# Minibinder design against methionine sulfoxide reductase MsrA

Target, bacterial peptide methionine sulfoxide reductase MsrA: MADISNKEIYLAGGCFWGTEKYLSGIQGITNTSVGYANGNTENPTYQEVCNNNTGHAETVHVVYDPEKIDLAFILELYYDVINPTSVNKQGADEGSQYRTGIYYVDEEDLPVIRESLKELQKKYDKPIAIEVQPLKNYYMAEEYHQKYLDKNPNGYCHIRPDKFEKARMATK

Starting minibinder, 74 residues: REFDELDEEDRAIVLEKAEEFLESGAFDDYDREEAREFLREAAVEYLQELPKGRKFHLQDFAEKVDERLAKLQQ

The predicted pose of the binder on its target:
């Protein structure tokens, strides 16, 4: 059986430009890409996702080294940059493509995700709106969107800059 | 492009979206009032080019902003 030394998780947290920039700066995350996940169409374009009710969420594929960081810690950092009770909106970005979600590949991650969300719910009176599903599909976004904020450091980002320093300095 | 030629609804959208984009922090390194004026002009152009029925998404608008900024720096 192929042994994947790294693990993966798919995280939707609003505009994937800011979400990718944030997650890629976390120690122990080894690779990221952005795309469209868990929708109802195949091979969508960015414009279709924006305009055509495709059901896809803007999503970051996260690859991480489990010897350096674990899923529970990644999830705590992810919660720091979203409004976890917001439905179909993050910051000024409104639309179902900007909904929050944790999409897993390894079924053994589900208990970790459930416990993490149980603890998060204690901090909020409103229901947590982060959906939890197995990854059903994922389509990499156009090259323009990959590493957008690395290529465009002054580009639009829905995440405030102080969040990035905290995450880069985080260890566990 | 002429902000004053827009109807009242479109003027409100331009003002709202330019302020939302400015509040993202993207232009924090620039003079605040110059950035605001630049973003409003870009938003007028973007809105006029936006097909009817399409929503004004800041992520999509950012491409117009990037294009205009690049031209100013040439």
């Amino acid at each position: 059986m192929a042994d994947i030394s790294n693990k993966e998780i798919y995280l939707a947290g609003g505009c994937f430009w800011g979400t990718e920039k944030y997650l890629s700066g976390i120690q122990g995350i080894t690779n990221t890409s952005v795309g469209y996940a868990n929708g109802n169409t195949e091979n969508p374009t960015y414009q279709e996702v924006c305009n055509n009710n495709t059901g896809h969420a803007e999503t970051v594929h996260v690859v991480y080294d489990p010897e350096k960081i674990d899923l529970a810690f990644i999830l705590e950092l992810y919660y720091d940059v979203i409004n976890p009770t917001s439905v179909n909106k993050q910051g000024a970005d409104e639309g179902s493509q900007y909904r929050t979600g944790i999409y897993y590949v390894d079924e053994e991650d589900l208990p970790v995700i459930r416990e993490s969300l149980k603890e998060l719910q204690k901090k909020y009176d409103k229901p947590i709106a982060i959906e939890v599903q197995p990854l059903k599909n994922y389509y990499m976004a156009e090259e323009y969107h990959q590493k957008y904020l690395d290529k465009n450091p002054n580009g639009y980002c829905h995440i405030r800059p102080d969040k990035f320093e905290k995450a880069r300095m985080a260890t566990k | 492009r002429e902000f004053d030629e827009l109807d009242e609804e479109d003027r409100a959208i331009v003002l709202e979206k330019a302020e939302e984009f400015l509040e993202s922090g993207a232009f924090d390194d620039y003079d605040r009032e110059e950035a605001r004026e630049f973003l409003r002009e870009a938003a007028v152009e973007y809105l006029q080019e936006l097909p009817k029925g399409r929503k004004f998404h800041l992520q999509d608008f950012a491409e117009k902003v990037d294009e205009r900024l690049a031209k100013l720096q040439q």

The site on the target includes Cys15, Trp17, Tyr46, Glu58 and Tyr98, bordered by Cys50, Ala92, Tyr144, Tyr148 and a loop from Asn152 to Cys157. The binder meets it with helix 1, helix 3 and nearby loops. All structures and effects on binding here are a model's predictions, not measurements.

Each design mutates the parent, meaning the best design so far. Below, residues belong to the binder unless labelled as the target's.

## Helix 1 and the following loop

The first design changes Asp28 to Asn, at a loop position with no stable target contact. Adding this mutation should make binding no different, and the parent stays. Asn28 only grazes target Asn154, and a new hydrogen bond from Asp29 to that residue brings no evident benefit.

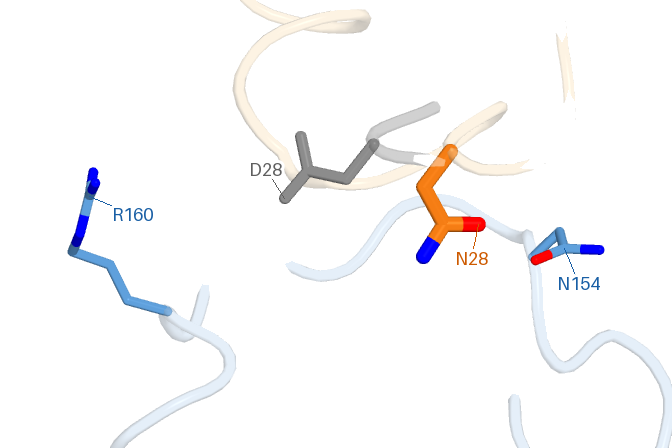
Asp28 to Asn near target Asn154 and Arg160, with the old side chain gray, the new one orange and target residues blue. Here and below, any dashes link polar atoms that lie close in one sampled model; the discussion ignores those that don't recur across predictions.

The next combines Glu23 to Arg and Ala26 to Gly. Glu23 has a backbone hydrogen bond with target Arg160, while Ala26 brushes target Asn154, Gly155 and Tyr156. When the pair is applied, predicted binding persists about unchanged, so neither is kept. Arg23 has no lasting contact and Gly26 skims only target Asn154, suggesting that the lost contacts contribute little here.

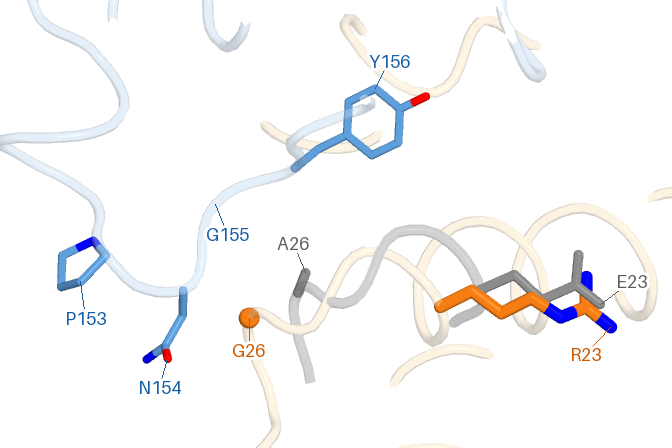
Ala26 to Gly and Glu23 to Arg beside target Asn154, Gly155 and Tyr156.

## Helix 3 and the loop leading into it

Glu20 to Phe, Lys55 to Glu, Leu58 to Ile and Gln59 to Glu come together. Glu20 rests on target Ala92, Lys55 grazes target Glu94, and Leu58 lies against target Tyr156. Gln59 sits among target Cys15, Trp17 and Tyr46, hydrogen bonding to target Glu58 and Tyr98. Predicted binding is far worse than the parent's, with no reliable pose. Placing a carboxylate beside target Glu58 is a plausible cause, though no mutation is isolated.

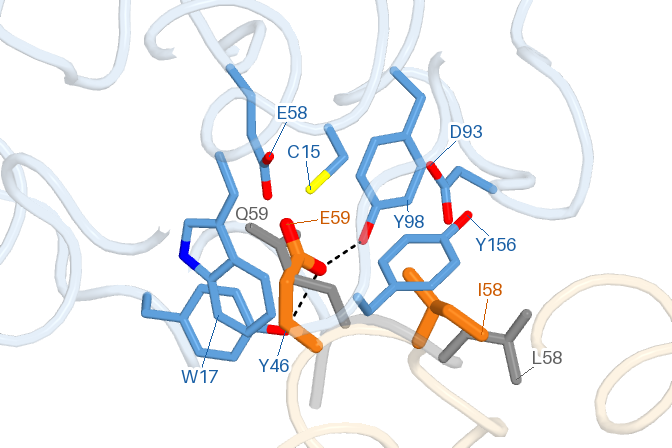
Gln59 to Glu and Leu58 to Ile with target Trp17, Tyr46, Glu58, Tyr98 and Tyr156.

Another design carries Glu20 to His, Tyr30 to Leu, His57 to Arg and Leu58 to Phe. Glu20 and Leu58 touch target Ala92 and Tyr156 respectively, Tyr30 has no regular partner, and His57 lies on target Cys50 and bonds to its backbone. Adding these should make binding weaker. Arg57 gains a hydrogen bond to target Asn51 and Phe58 reaches target Ala92, but Ser24 leaves target Tyr156 and Asp60 loses its bond to target Gln47. The larger side chains may unsettle their neighbors.

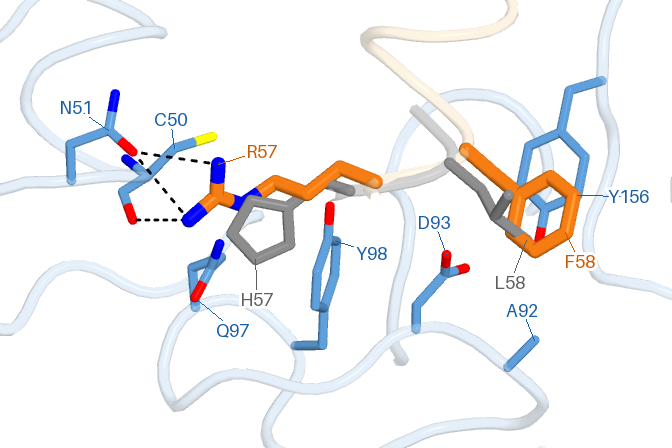
His57 to Arg and Leu58 to Phe near target Cys50, Asn51, Ala92 and Tyr156.

Glu63 to Asp shortens a helix 3 side chain that just reaches target Tyr144. When it is applied, binding should weaken greatly, and the binder cannot be placed with confidence. So faint a contact does not explain this. Asp may hold its charge too close to the target's aromatic rings, and it also favors helices less than Glu does.

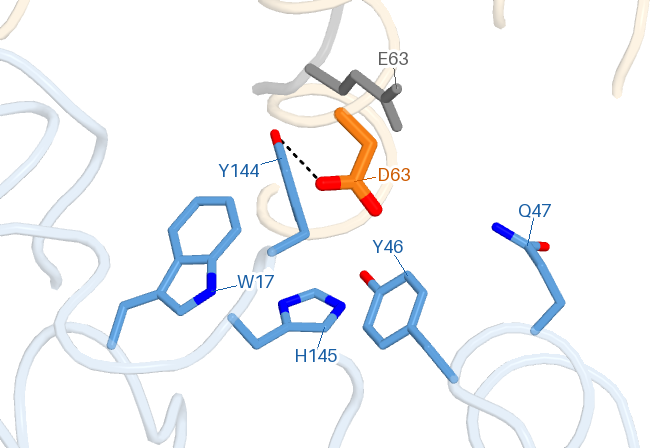
Glu63 to Asp among target Trp17, Tyr46 and Tyr144.

Gly25 to Tyr, Arg54 to Thr, His57 to Tyr and Leu58 to Val follow. Gly25 has no consistent contact, while the others touch target Asn51, Cys50 and Tyr156, respectively. Modelled binding falls far below the parent's, and no dependable pose emerges. Losing a flexible glycine or putting a β-branched valine in helix 3 could each contribute.

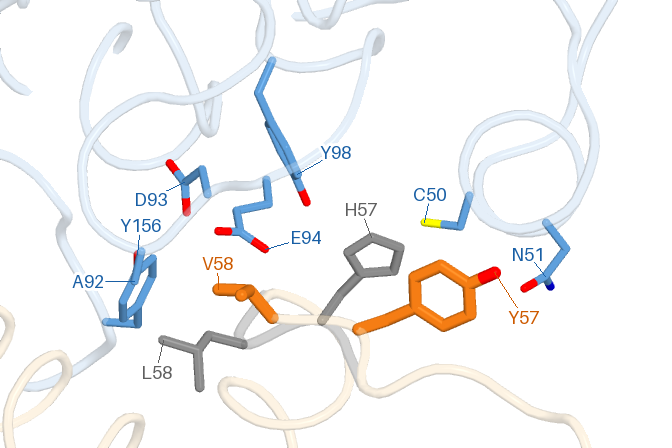
His57 to Tyr and Leu58 to Val near target Cys50, Ala92 and Tyr156.

## Around target Tyr156

Ser24 to Trp replaces a helix 1 residue that lies against target Tyr156. Adding it should make binding much weaker. The indole touches target Gly91, Tyr156, His158 and Arg160, yet Glu20 comes off target Ala92. The ring probably wedges helix 1 out of position, so wider contact need not mean better fit.

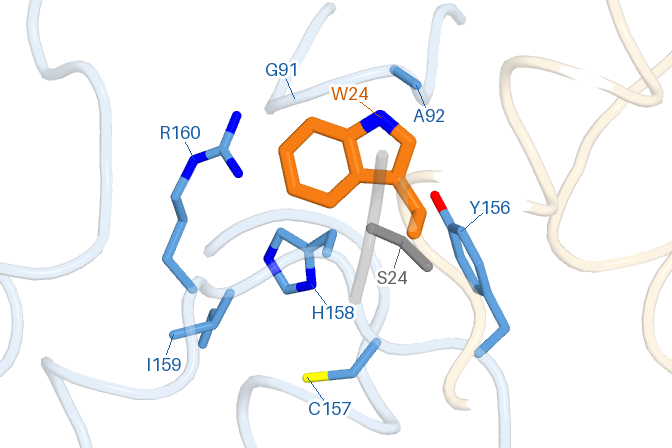
Ser24 to Trp with target Gly91, Tyr156, His158 and Arg160.

The next design has Glu20 to Val, Phe21 to Tyr, His57 to Lys and Ala62 to Ser. The old residues rest on target Ala92, Tyr156, Cys50 and Trp17, respectively. When these are applied, binding should strengthen, and this design becomes the parent.

Tyr21 hydrogen bonds to the backbone of target Asn154 and Tyr156, and Ser62 to that of target Tyr156. Val20 lies on the same tyrosine, Lys57 bonds to target Tyr98, and Ala26 and Phe27 settle against target Asn154, Ala26 with a backbone hydrogen bond. The added hydroxyls plausibly satisfy exposed backbone groups in the target loop, but the credit belongs to the whole set.

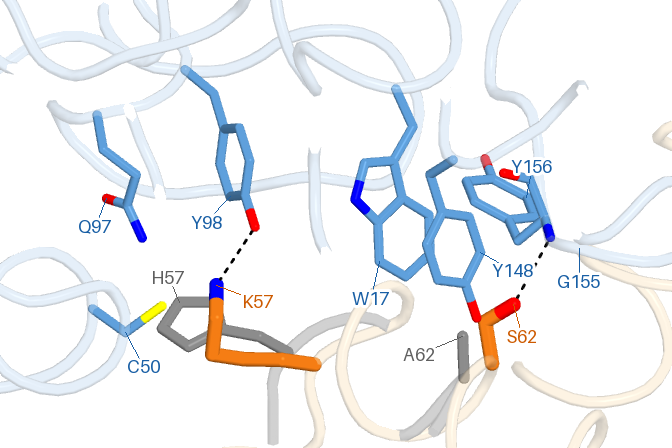
His57 to Lys and Ala62 to Ser with target Trp17, Cys50, Tyr98 and Tyr156.

Tyr21 to Trp and Arg54 to Gly alter that loop contact and a residue resting on target Asn51. Predicted binding is worse than the parent's. Trp21 bonds to the backbone of target Asn154 and Gly155, while Gly54 loses touch. The pose shifts, separating Ser24 from target Tyr156 and Phe27 from target Asn154. Either the bigger ring or the missing arginine could be responsible.

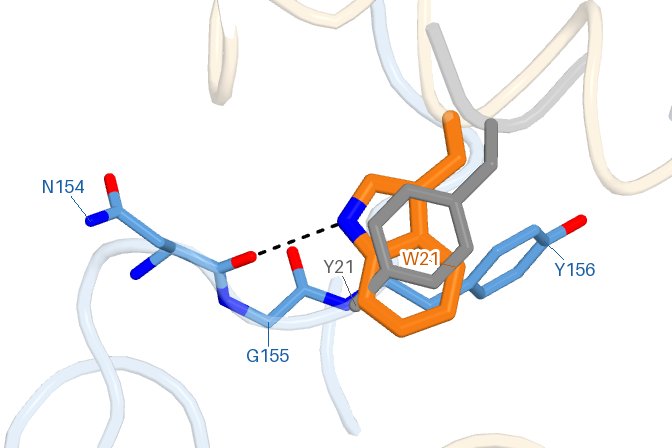
Tyr21 to Trp against target Asn154, Gly155 and Tyr156.

## The pocket at target Trp17 and its rim

Ala26 to Lys, Phe27 to Met, Leu58 to Phe and Gln59 to Asn are combined. Ala26 and Phe27 touch target Asn154, Leu58 spans target Ala92 and Tyr156, and Gln59 bonds to target Tyr46, Glu58 and Tyr98 in the pocket. Adding these should make binding much weaker, and no trustworthy pose results. Asn may be too short to reach those partners, though the other mutations cloud the cause.

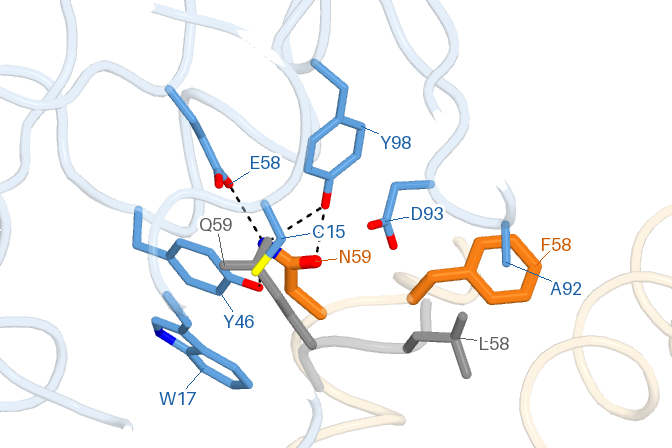
Gln59 to Asn and Leu58 to Phe with target Trp17, Tyr46, Glu58, Ala92 and Tyr98.

Val20 to Tyr, Tyr21 to Trp and Ser24 to Asn, all at positions touching target Tyr156, accompany Gln59 to Met in the pocket. When they are applied, binding should weaken sharply. Met59 fills the pocket and reaches target Phe16, but makes none of glutamine's hydrogen bonds. Tyr20 and Asn24 bond to the backbone of target His158, while Ala26 leaves target Asn154. Unsatisfied polar groups in the pocket and a crowded helix 1 are both possible causes.

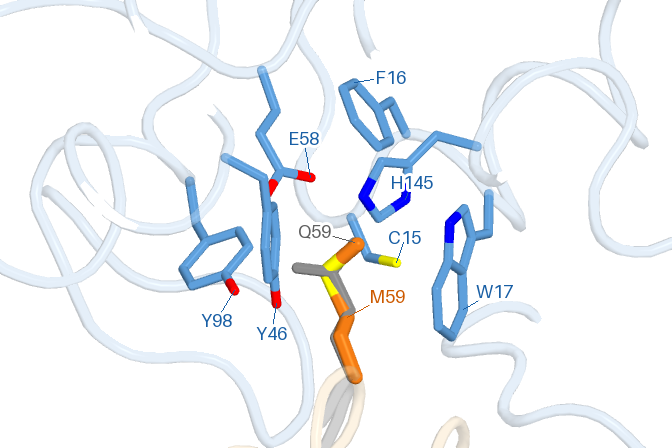
Gln59 to Met among target Cys15, Phe16, Trp17, Tyr46, Glu58 and Tyr98.

Leu58 to Met changes only the residue between target Ala92 and Tyr156. Predicted binding is better than the parent's, and Met58 is carried forward. It still lies on target Tyr156 but no longer on target Ala92, and Asp60 stops packing against target Tyr46. The contacts do not explain the gain; an unbranched, flexible chain may simply fit with less strain.

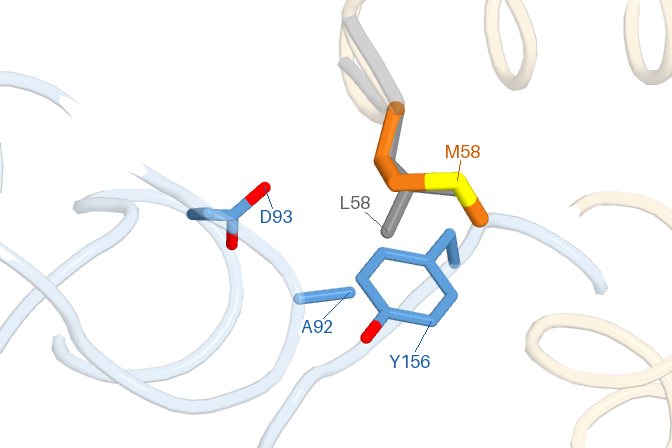
Leu58 to Met near target Ala92, Asp93 and Tyr156.

Tyr21 to Val, Tyr30 to Thr, Met58 to Tyr and Gln59 to Arg come next. Tyr21 bonds to the target loop, Tyr30 brushes target Asn154, Met58 touches target Tyr156, and Gln59 occupies the pocket. Adding these should make binding far weaker, leaving the pose uncertain. Valine cannot supply tyrosine's hydrogen bonds, and arginine may overfill the pocket.

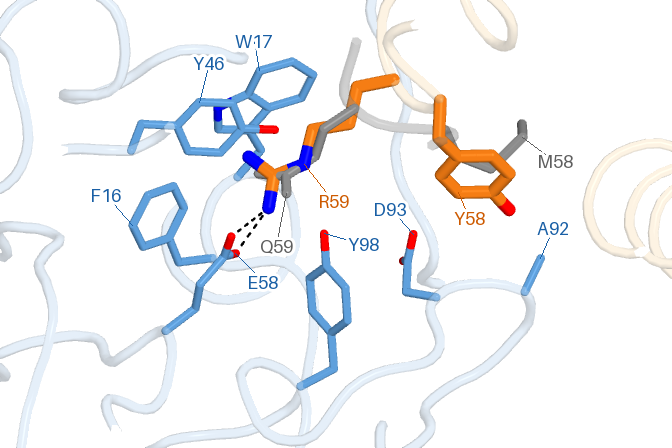
Gln59 to Arg and Met58 to Tyr with target Trp17, Tyr46, Glu58, Ala92 and Tyr98.

## The surface facing target Asn154

Asp29 to Gln changes a loop residue with no persistent target contact. When it is applied, binding should stay about the same, and the parent is retained. Gln29 also finds no partner, probably remaining in solvent.

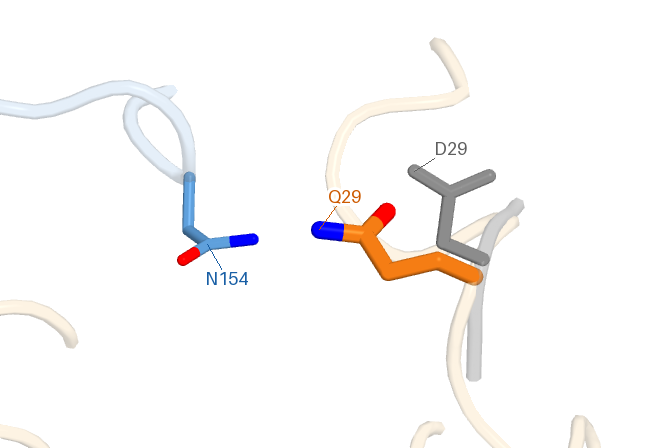
Asp29 to Gln with target Asn154.

Tyr21 to Phe, Gly25 to Met, Tyr30 to Leu and Met58 to Phe share a design. Tyr21 bonds to the target loop's backbone, Gly25 and Tyr30 graze target Pro161 and Asn154 respectively, and Met58 meets target Tyr156. Computed binding is far worse than the parent's. Phe21 keeps its packing without the hydrogen bonds, and Ala26 gives up target Asn154 as Met25 arrives there. This fits a role for the tyrosine hydroxyl without isolating it.

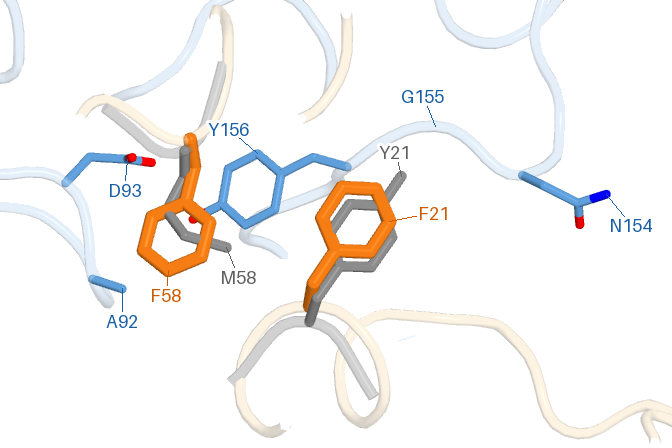
Tyr21 to Phe and Met58 to Phe near target Ala92, Asn154, Gly155 and Tyr156.

Ala26 to Val enlarges a residue that touches target Asn154 and bonds to it through the backbone. Adding it should make binding much weaker. Val26 keeps the touch but loses the bond, and Glu63 comes away from target Trp17. Since glycine was tolerated in an earlier parent, bulk or branching is the likely problem.

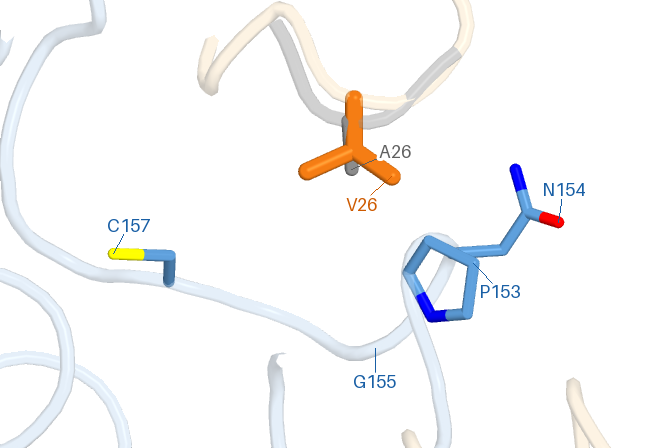
Ala26 to Val beside target Pro153, Asn154 and Gly155.

## Helix 3 along target Tyr148

One design joins Tyr21 to Leu, Met58 to Tyr, Asp66 to Asn and Leu69 to Tyr. Tyr21 and Met58 touch target Tyr156, Asp66 bonds to target Tyr148 beside target Asn152, and Leu69 rests on target Asn154. When these are applied, binding should weaken. Asn66 adds a bond to target Asn152, but Leu21 makes no hydrogen bonds, Tyr69 loses contact, and Val20 and Ser24 leave target Tyr156. A looser hold on the target loop likely outweighs the gain.

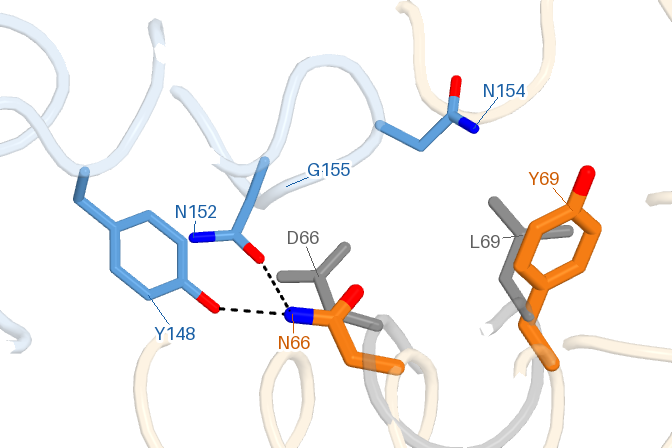
Asp66 to Asn and Leu69 to Tyr near target Tyr148, Asn152 and Asn154.

Glu63 to Leu and Asp66 to Thr replace acids, the first lying on target Trp17 and Tyr144, the second bonded to target Tyr148. Predicted binding is better than the parent's, and both are kept. Leu63 nestles among target Trp17, Tyr46, Tyr144 and Tyr148, while Thr66 preserves the hydrogen bond. This aromatic patch probably prefers hydrocarbon to charge, consistent with the Asp63 result, although the pair is not separated.

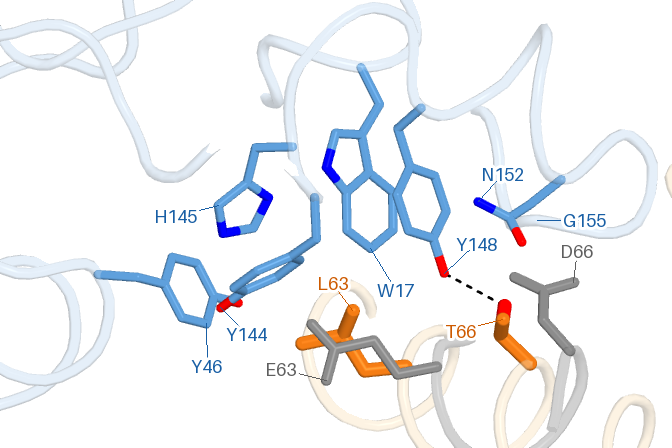
Glu63 to Leu and Asp66 to Thr with target Trp17, Tyr46, Tyr144, Tyr148 and Asn152.

## What the predictions favor

The best design carries Val20, Tyr21, Lys57, Met58, Ser62, Leu63 and Thr66. It has a confidently modelled interface and is predicted to bind far better than the start.

Final sequence: REFDELDEEDRAIVLEKAEVYLESGAFDDYDREEAREFLREAAVEYLQELPKGRKFKMQDFSLKVTERLAKLQQ

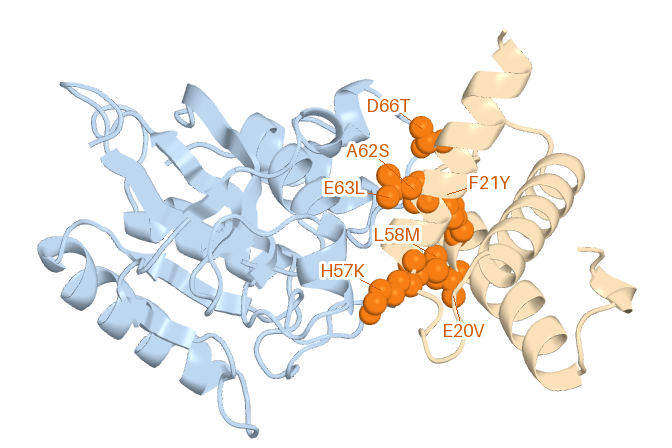
The final complex, with the target pale blue, the binder pale orange and side chains that differ from the start as orange spheres.

The predictions favor Gln59 in the pocket, where its amide bonds to target Tyr46, Glu58 and Tyr98. Every design replacing it fares much worse, though always with other mutations present. Next to it, they favor flexible Met58 against target Tyr156, nonpolar Leu63 on the aromatic patch, and a hydrogen-bonding residue such as Thr66 facing target Tyr148.

Along the target loop, the preferred set is Tyr21 and Ser62 to bond with the backbone, compact Val20 and Ser24 against target Tyr156, and small Ala26 at target Asn154. Arg54, Lys57 and Asp60 cover the edge at target Asn51, Cys50 and Tyr46.

The clearest things to avoid are Trp24, Val26 and Asp63, each predicted to be very costly alone. Aromatic or β-branched residues at position 58 appear only in poorer combinations, and the conservative mutations tried at positions 28 and 29 make little predicted difference.